# Binding an acidic surface on a PRC-barrel protein

A surface crowded with aspartate and glutamate poses a chemical problem: its carboxylates are well hydrated, and a binder must compensate for the water it displaces. Our target, a PRC-barrel domain-containing protein from Alphaproteobacteria, spreads such a site across helices, strands and loops.

Target sequence: MNKFAPFLFGSALLLSACNDQEEQVEDRIEEQAEQSAQESGDTPVALGLTERQLLDAEILAADGTELGDVEAVTKDADGNATELLIEVEDSDPDRYVTIPIDGLTVTTRGNDTDLSSEMTMEDIGSLPDAQIQ

Starting antibody Fv: VH: QVQLVQSGAEVKKPGASVKVSCKASGYTFTSKRMNWMRQAPGQGLEWMGWIRTRSGRTTYADKFQGRVTFTLDTSISTAYMELSRLRSDDTAVYYCARRRSLAGSGTSSTIWGQGTLVTVSS VL: DVVMTQSPLSLPVTLGQPASISCRSSQSLLLSNGRTLLHWYLQKPGQSPQLLIYEASKRFSGVPDRFSGSGSGTDFTLKISRVEAEDVGVYYCMQRLNRQWTFGQGTKLEIK

Computed backbone of the complex, before any changes:
Amino acid sequence: MNKFAPFLFGSALLLSACNDQEEQVEDRIEEQAEQSAQESGDTPVALGLTERQLLDAEILAADGTELGDVEAVTKDADGNATELLIEVEDSDPDRYVTIPIDGLTVTTRGNDTDLSSEMTMEDIGSLPDAQIQ
Amino acid sequence: QVQLVQSGAEVKKPGASVKVSCKASGYTFTSKRMNWMRQAPGQGLEWMGWIRTRSGRTTYADKFQGRVTFTLDTSISTAYMELSRLRSDDTAVYYCARRRSLAGSGTSSTIWGQGTLVTVSS
Amino acid sequence: DVVMTQSPLSLPVTLGQPASISCRSSQSLLLSNGRTLLHWYLQKPGQSPQLLIYEASKRFSGVPDRFSGSGSGTDFTLKISRVEAEDVGVYYCMQRLNRQWTFGQGTKLEIK
């Protein structure tokens, strides 16, 4: 008791963190994305890539700057990927945008498969926030 | 409640390896990167790198490149840090940590594991 | 690589007196959205680090108002208006630009 008396806000130090609405939404997005990737399996959905490959990709600018991480894939009725939900690089709080598959190209960094865009970080900054729910 | 629970303290000899586990609960394990830090006695915090828990991609701090390996077992929501060719100056408390998003508040914070003491002595 | 430099590294303080800790970053911590990814943590003896101040100047929930942060760009200051016994520990500034977590060296605050 005496030698480990916590600071007044000590409950955040050692025990559970408070979940909020955005964390719960982010968990649902991740769960849905994982389930969707499992269902589509090894079937390519865009650019010769599977949904899993898209979800594991990062988006890079032409100069190699990381623009963000793919967090979800939107598909049309035929199962082809049309848009990506991106978590913007270095955003705080987390900022999400939607970008189309059109205009992306496949690139490789070591053993990783990523996506190159002609967009810059300034272009990403100009996009509207995605509606995440 | 989000928690990160680490494996217990270890005593190792120089030249050995240690593997520290970090079990996550209370959130979807693959939704956040896992960071690893350490703190030697009387010293400051040192970032060792991160692993992306969905893909297994890693970034290691330069100081640890070639000696540290991060791995995962997603089936039990657990991350691992292995440090090889231990030296006495690797004696430290090792932490896992993840970022916490706080929607609507305009903030993010960090959730830390309780720490794992690794003692390297001859 | 971003380098974070704190001063002082050792800070003995008399109870009830103010304390001030400086942190300098080798590059700007300002994001394109106008926010600054500079945070202050306190690590009390035997505990994990806990968040005090985020985004240079915002107090985390439950942190007493005797703690304040200021600065922007590359130069930052944490102030404690009246030091109390429970404030003992090591204070770190930290940044997360490019997803890399960089800590200052730490400032050990002790009661003299």

All structures and binding effects here are computed predictions, not laboratory measurements. The prefixes H: and L: mark the binder's heavy and light chains, and unprefixed residues belong to the target. Numbering runs sequentially along each chain. Each step mutates the baseline, the best design so far.

## The heavy-chain loops

Step 1 is H:R57Y/H:R98L/H:R99F, and against the target this variant is predicted to perform far worse than the baseline. Beforehand, H:Arg57 in CDR-H2 forms salt bridges with Asp112 and Asp114. In CDR-H3, H:Arg98 pairs with Glu23, and H:Arg99 with Glu87 and Asp94. The variant cannot be placed reliably on the target and is discarded. Lost charge pairing is the likely cause, though no single mutation can be blamed.

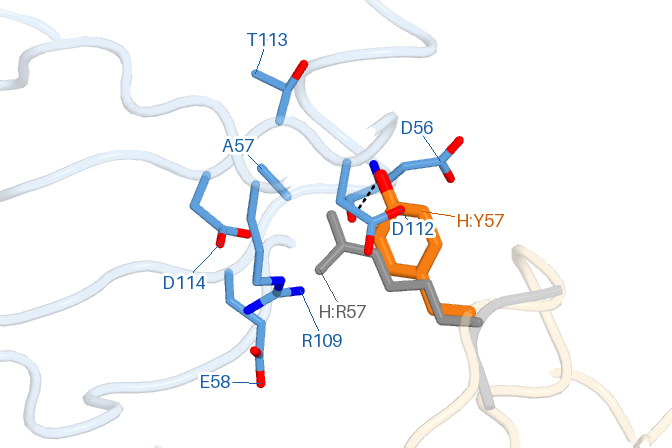
H:R57Y near Asp56, Asp112 and Asp114, with the old side chain gray, the new one orange and target residues blue. Here and below, any dashes link polar atoms that lie close in one sampled model; only those that persist from model to model count as bonds in the text.

In step 2, the predicted effect of H:L102K on binding is favorable. This CDR-H3 leucine only grazes Glu22, whereas the lysine rests against Pro93. The binder shifts, and L:Arg99 gains a salt bridge to Glu58. Lysine plausibly suits the position because its methylenes can pack while its charge complements the acidic surroundings. It joins the baseline.

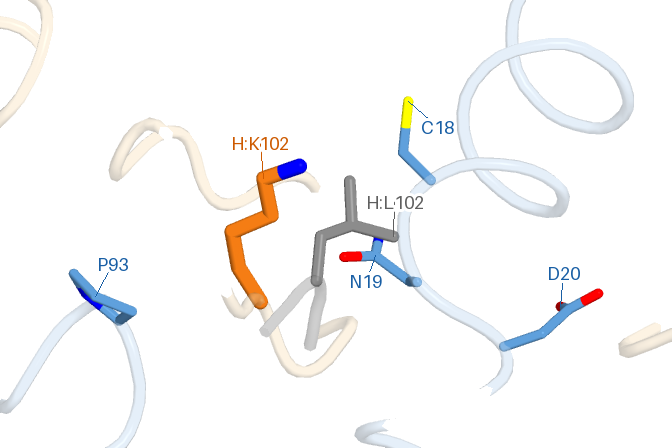
H:L102K with Asn19, Asp20 and Pro93.

Step 3, H:A103L: a worse binder, by prediction. The alanine, next along CDR-H3, brushes Asn19 and Glu22. Leucine lies against Val25, Glu26, Tyr96 and Ile132 as the binder repositions. The added packing does not explain the decline, and the baseline keeps alanine.

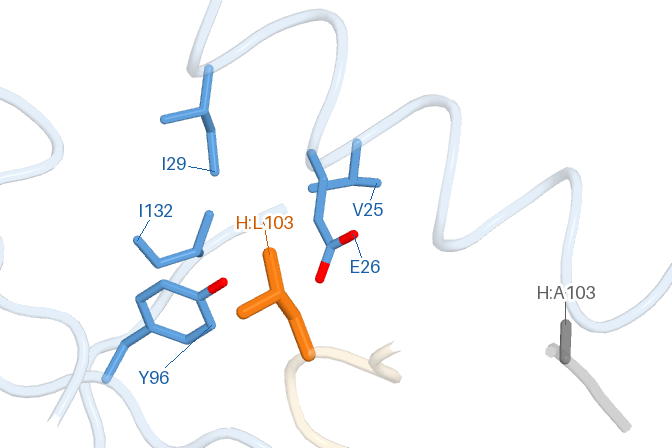
H:A103L near Val25, Glu26, Tyr96 and Ile132, with the old binder laid onto the new pose.

For step 4, H:R57N/H:R98I/H:S109I, the computed change in binding is a large decrease. Neutral side chains replace the arginines that pair with Asp112, Asp114 and Glu23, while isoleucine replaces a CDR-H3 serine that scarcely reaches Leu15. No dependable binding geometry emerges, and the variant is dropped. Steps 1 and 4 both remove H:Arg57 and H:Arg98, suggesting that at least one matters.

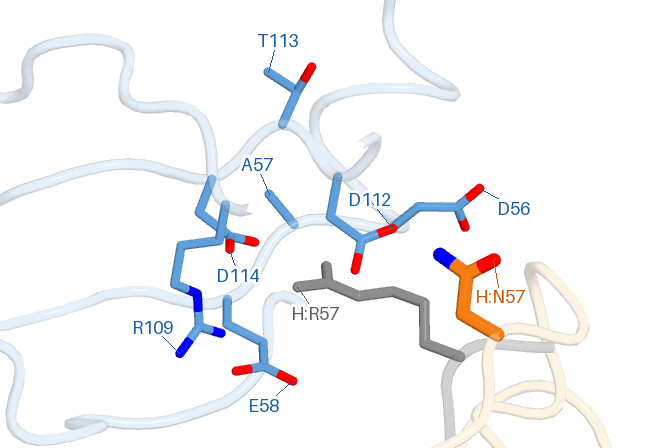
H:R57N near Asp56, Asp112 and Asp114, with the variant laid onto the earlier design's pose.

Step 5 makes H:Y27N/H:K32H in CDR-H1, a variant expected to perform worse than the baseline. H:Tyr27 skims Asp27, while its replacement hydrogen-bonds to Glu23. H:Lys32 forms salt bridges with Glu26 and Asp94, but histidine, shorter and mostly neutral, finds no lasting partner. The binder moves, also breaking the link from H:Arg33 to Glu89. The lost charge pairs probably outweigh the new hydrogen bonding, and neither mutation is kept.

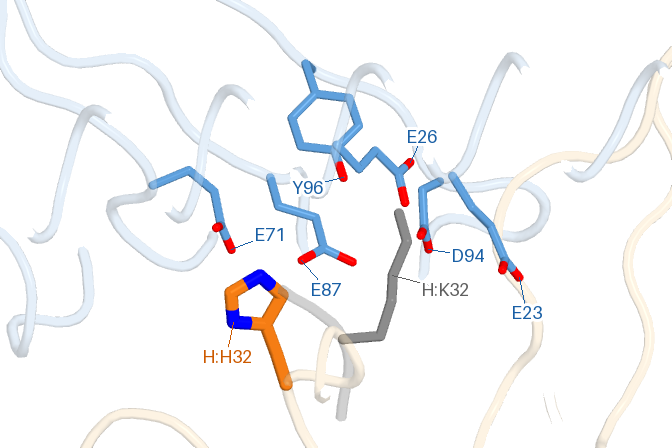
H:K32H with Glu23, Glu26 and Asp94.

## The Asp92 loop and the acidic helix

In step 6, H:T107S/L:R35K has a favorable modelled effect on binding. Neither threonine nor serine at H:107 holds a steady contact. In CDR-L1, arginine only grazes Asp90, whereas lysine sits against Asp92 and hydrogen-bonds to its backbone. That fit may help, but the mutations are not tested separately, and the accompanying shift costs salt bridges and brings L:Glu55 near the like-charged Asp92. Both mutations enter the baseline.

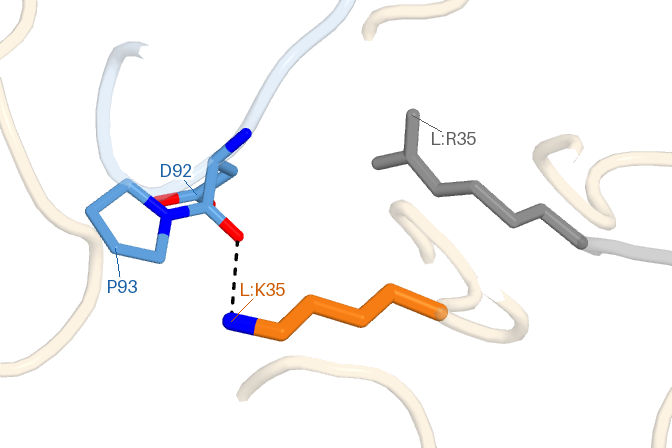
L:R35K beside Asp92 and Pro93, with the old binder laid onto the new pose.

Step 7, H:T30N, gives a worse predicted binder. This CDR-H1 threonine both touches and hydrogen-bonds to the helical Glu30. Asparagine keeps the touch but loses the bond, and H:Arg54 stops packing against Glu34. Although H:Lys32 gains a salt bridge to Asp94, a well-placed hydroxyl seems to be worth more. Threonine stays.

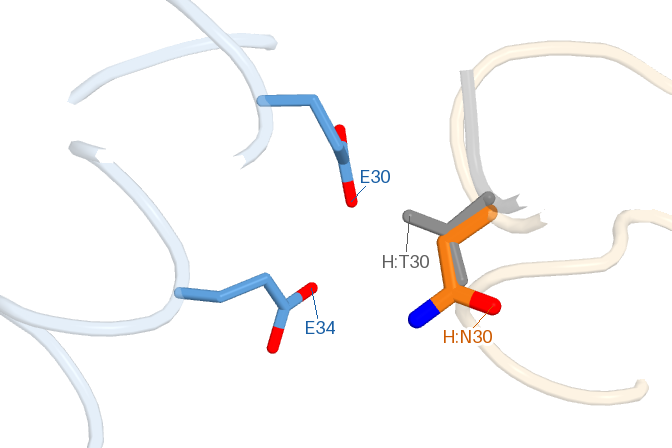
H:T30N with Glu30 and Glu34.

For step 8, H:R100A, the computed change in binding is essentially none. This CDR-H3 arginine makes only glancing contact with Asp20 and Glu23, and alanine still brushes Glu23. As the binder shifts, L:Gln47 meets Phe7 and L:Arg99 loses its backbone hydrogen bond to Asp90. An arginine without a salt bridge apparently contributes little here. The baseline is unchanged.

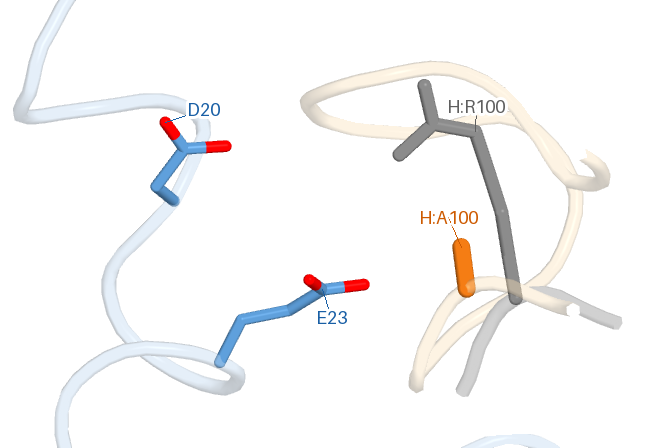
H:R100A with Asp20 and Glu23.

Step 9 makes H:T53A/H:A103L/H:S105Q, which is predicted to outperform the baseline. Position H:53 has no stable contact before or after. H:Leu103 trades alanine's backbone hydrogen bond to Asp92 for packing against Glu22, Val25, Glu26 and Tyr96. H:Gln105 gives up serine's hydrogen bond to Asp20 and just reaches Pro93. In the shifted complex, H:Lys102 bonds backbone to backbone with Asp94, H:Ser107 hydrogen-bonds to Asp92, H:Arg100 meets Asn19, and L:Glu55 is no longer close to Asp92.

All three mutations carry forward. Since H:A103L alone is unfavorable in step 3, its value may depend on its companions or on the changes from step 6.

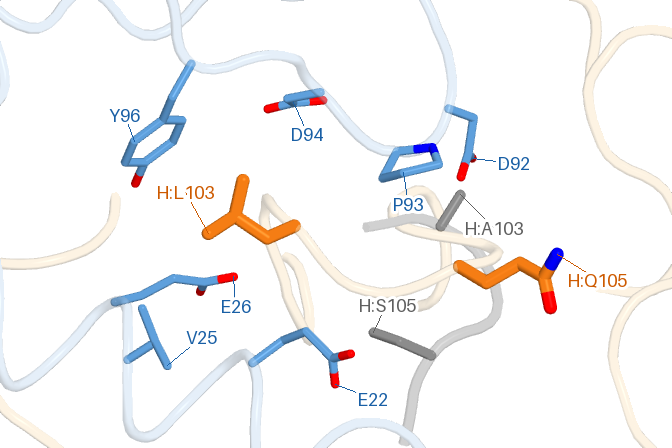
H:A103L/H:S105Q near Glu22, Val25, Pro93 and Tyr96, with the old binder laid onto the new pose.

## CDR-H2, CDR-H3 and the light-chain flank

In step 10, the predicted effect of H:R54H on binding is strongly detrimental. H:Arg54 in CDR-H2 forms salt bridges with Glu30, Glu34 and Glu71 and hydrogen-bonds to the backbones of Leu55 and Val70. Histidine hydrogen-bonds to Glu30, Asp56 and the Leu55 backbone, but makes no salt bridge. Tying helix to strand here probably takes arginine's reach and charge, and the baseline retains it.

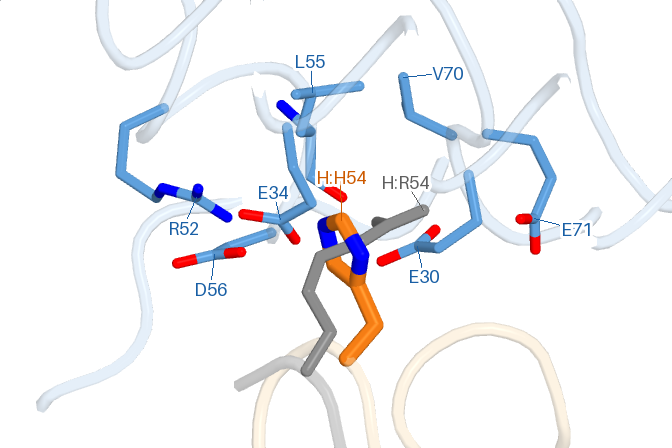
H:R54H among Glu30, Glu34, Leu55, Asp56 and Glu71.

Step 11, H:R100S/L:R96A: a far worse binder in the model. Serine loses arginine's packing against Asn19 and only skims Glu23. In CDR-L3, faint contacts with Ser91 and Asp92 give way to a faint one with Asp90. Elsewhere, H:Ser107 and the H:Ser108 backbone lose hydrogen bonds to Asp92, which again lies near L:Glu55. Step 8 hints that losing L:Arg96 is the costlier change, but the baseline has altered since then. Neither mutation is adopted.

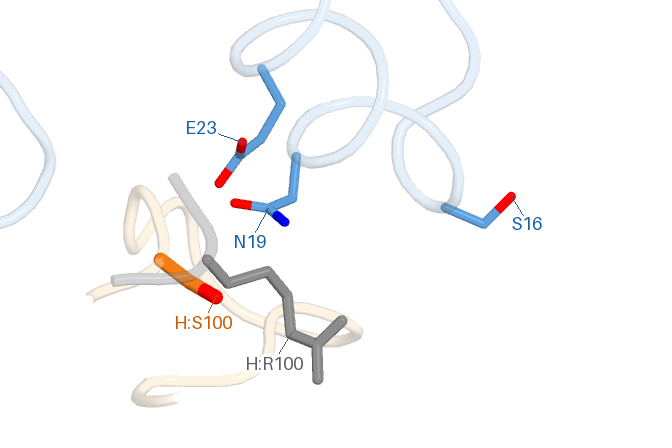
H:R100S with Ser16, Asn19 and Glu23.

For step 12, H:R52E/H:L103D/H:Q105L, predicted binding decreases sharply. In the baseline, H:Arg52 of CDR-H2 pairs with Asp69, H:Leu103 lies among Glu22, Val25, Glu26 and Tyr96, and H:Gln105 grazes Pro93. The variant has no trustworthy placement, so its contacts are unknown. Repulsion between the new carboxylates and the target's own is a reasonable inference, and the baseline stands.

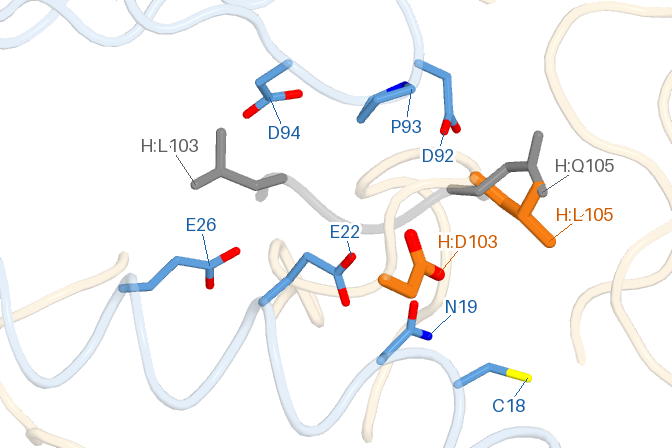
H:L103D/H:Q105L near Glu22, Glu26 and Pro93, with the variant laid onto the earlier design's pose.

Step 13 is H:R52K, expected to perform on par with the baseline. Lysine preserves the salt bridge to Asp69, though not arginine's packing there or its hydrogen bond to the Val70 backbone. H:Arg57 also loses a salt bridge to Glu58. Positive charge thus appears to be the main requirement at H:52, consistent with step 12. Arginine remains.

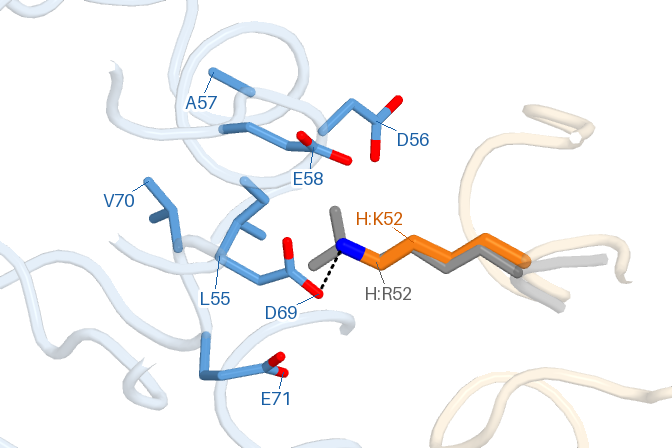
H:R52K with Glu58, Asp69 and Val70.

In step 14, the modelled effect of H:R54N/L:L37D on binding is severely detrimental. Asparagine loses the salt bridges of H:Arg54 and merely brushes Glu30, Leu55 and Asp56. L:Leu37 in CDR-L1 rests against Asp90, whereas aspartate holds no contact and may be repelled. Step 10 suggests that losing the arginine could suffice, so the light-chain share is uncertain. The variant is set aside.

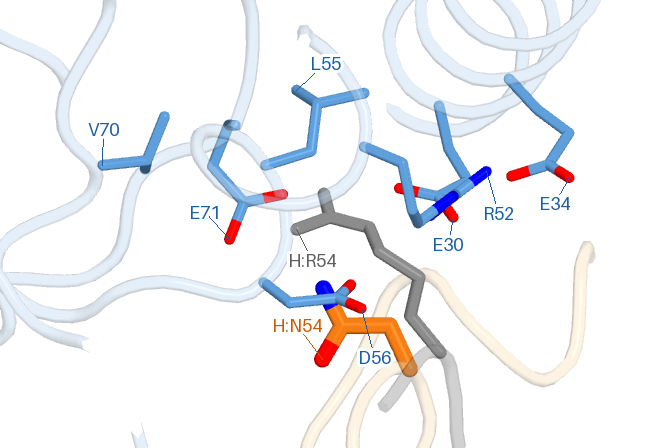
H:R54N among Glu30, Glu34, Leu55, Asp56 and Glu71.

## The whole interface

The best design comes from step 9 and carries H:T53A/H:L102K/H:A103L/H:S105Q/H:T107S/L:R35K. It is predicted to bind far better than the starting Fv, with a confidently modelled interface.

Final sequence: VH: QVQLVQSGAEVKKPGASVKVSCKASGYTFTSKRMNWMRQAPGQGLEWMGWIRARSGRTTYADKFQGRVTFTLDTSISTAYMELSRLRSDDTAVYYCARRRSKLGQGSSSTIWGQGTLVTVSS VL: DVVMTQSPLSLPVTLGQPASISCRSSQSLLLSNGKTLLHWYLQKPGQSPQLLIYEASKRFSGVPDRFSGSGSGTDFTLKISRVEAEDVGVYYCMQRLNRQWTFGQGTKLEIK

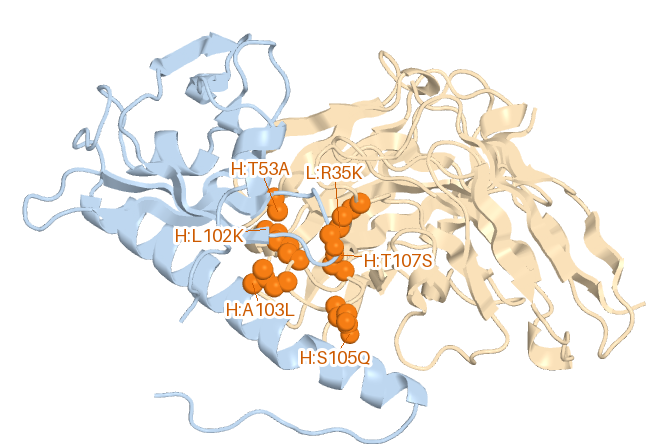
The final complex, with the target pale blue, the binder pale orange and side chains that differ from the start as orange spheres.

The predictions favor positive side chains that reach specific carboxylates. The clearest case is arginine at H:54, spanning Glu30, Glu34 and Glu71, while either arginine or lysine serves at H:52. H:Lys32, H:Arg57, H:Arg98 and H:Arg99 also look worth preserving, as does the lightly contacting L:Arg96, though that evidence comes from combined mutations. H:Arg33 and L:Arg99 supply further, untested salt bridges.

Around these charges, the models favor threonine at H:30 and lysine at H:102. In the best design, serines at H:107 and H:108 hydrogen-bond to Asp92, and leucines at L:37 and H:103 provide packing, the latter favored only in combination. The predictions argue against replacing paired cations with neutral residues, placing carboxylates opposite the target's own, and assuming that more contact means stronger binding.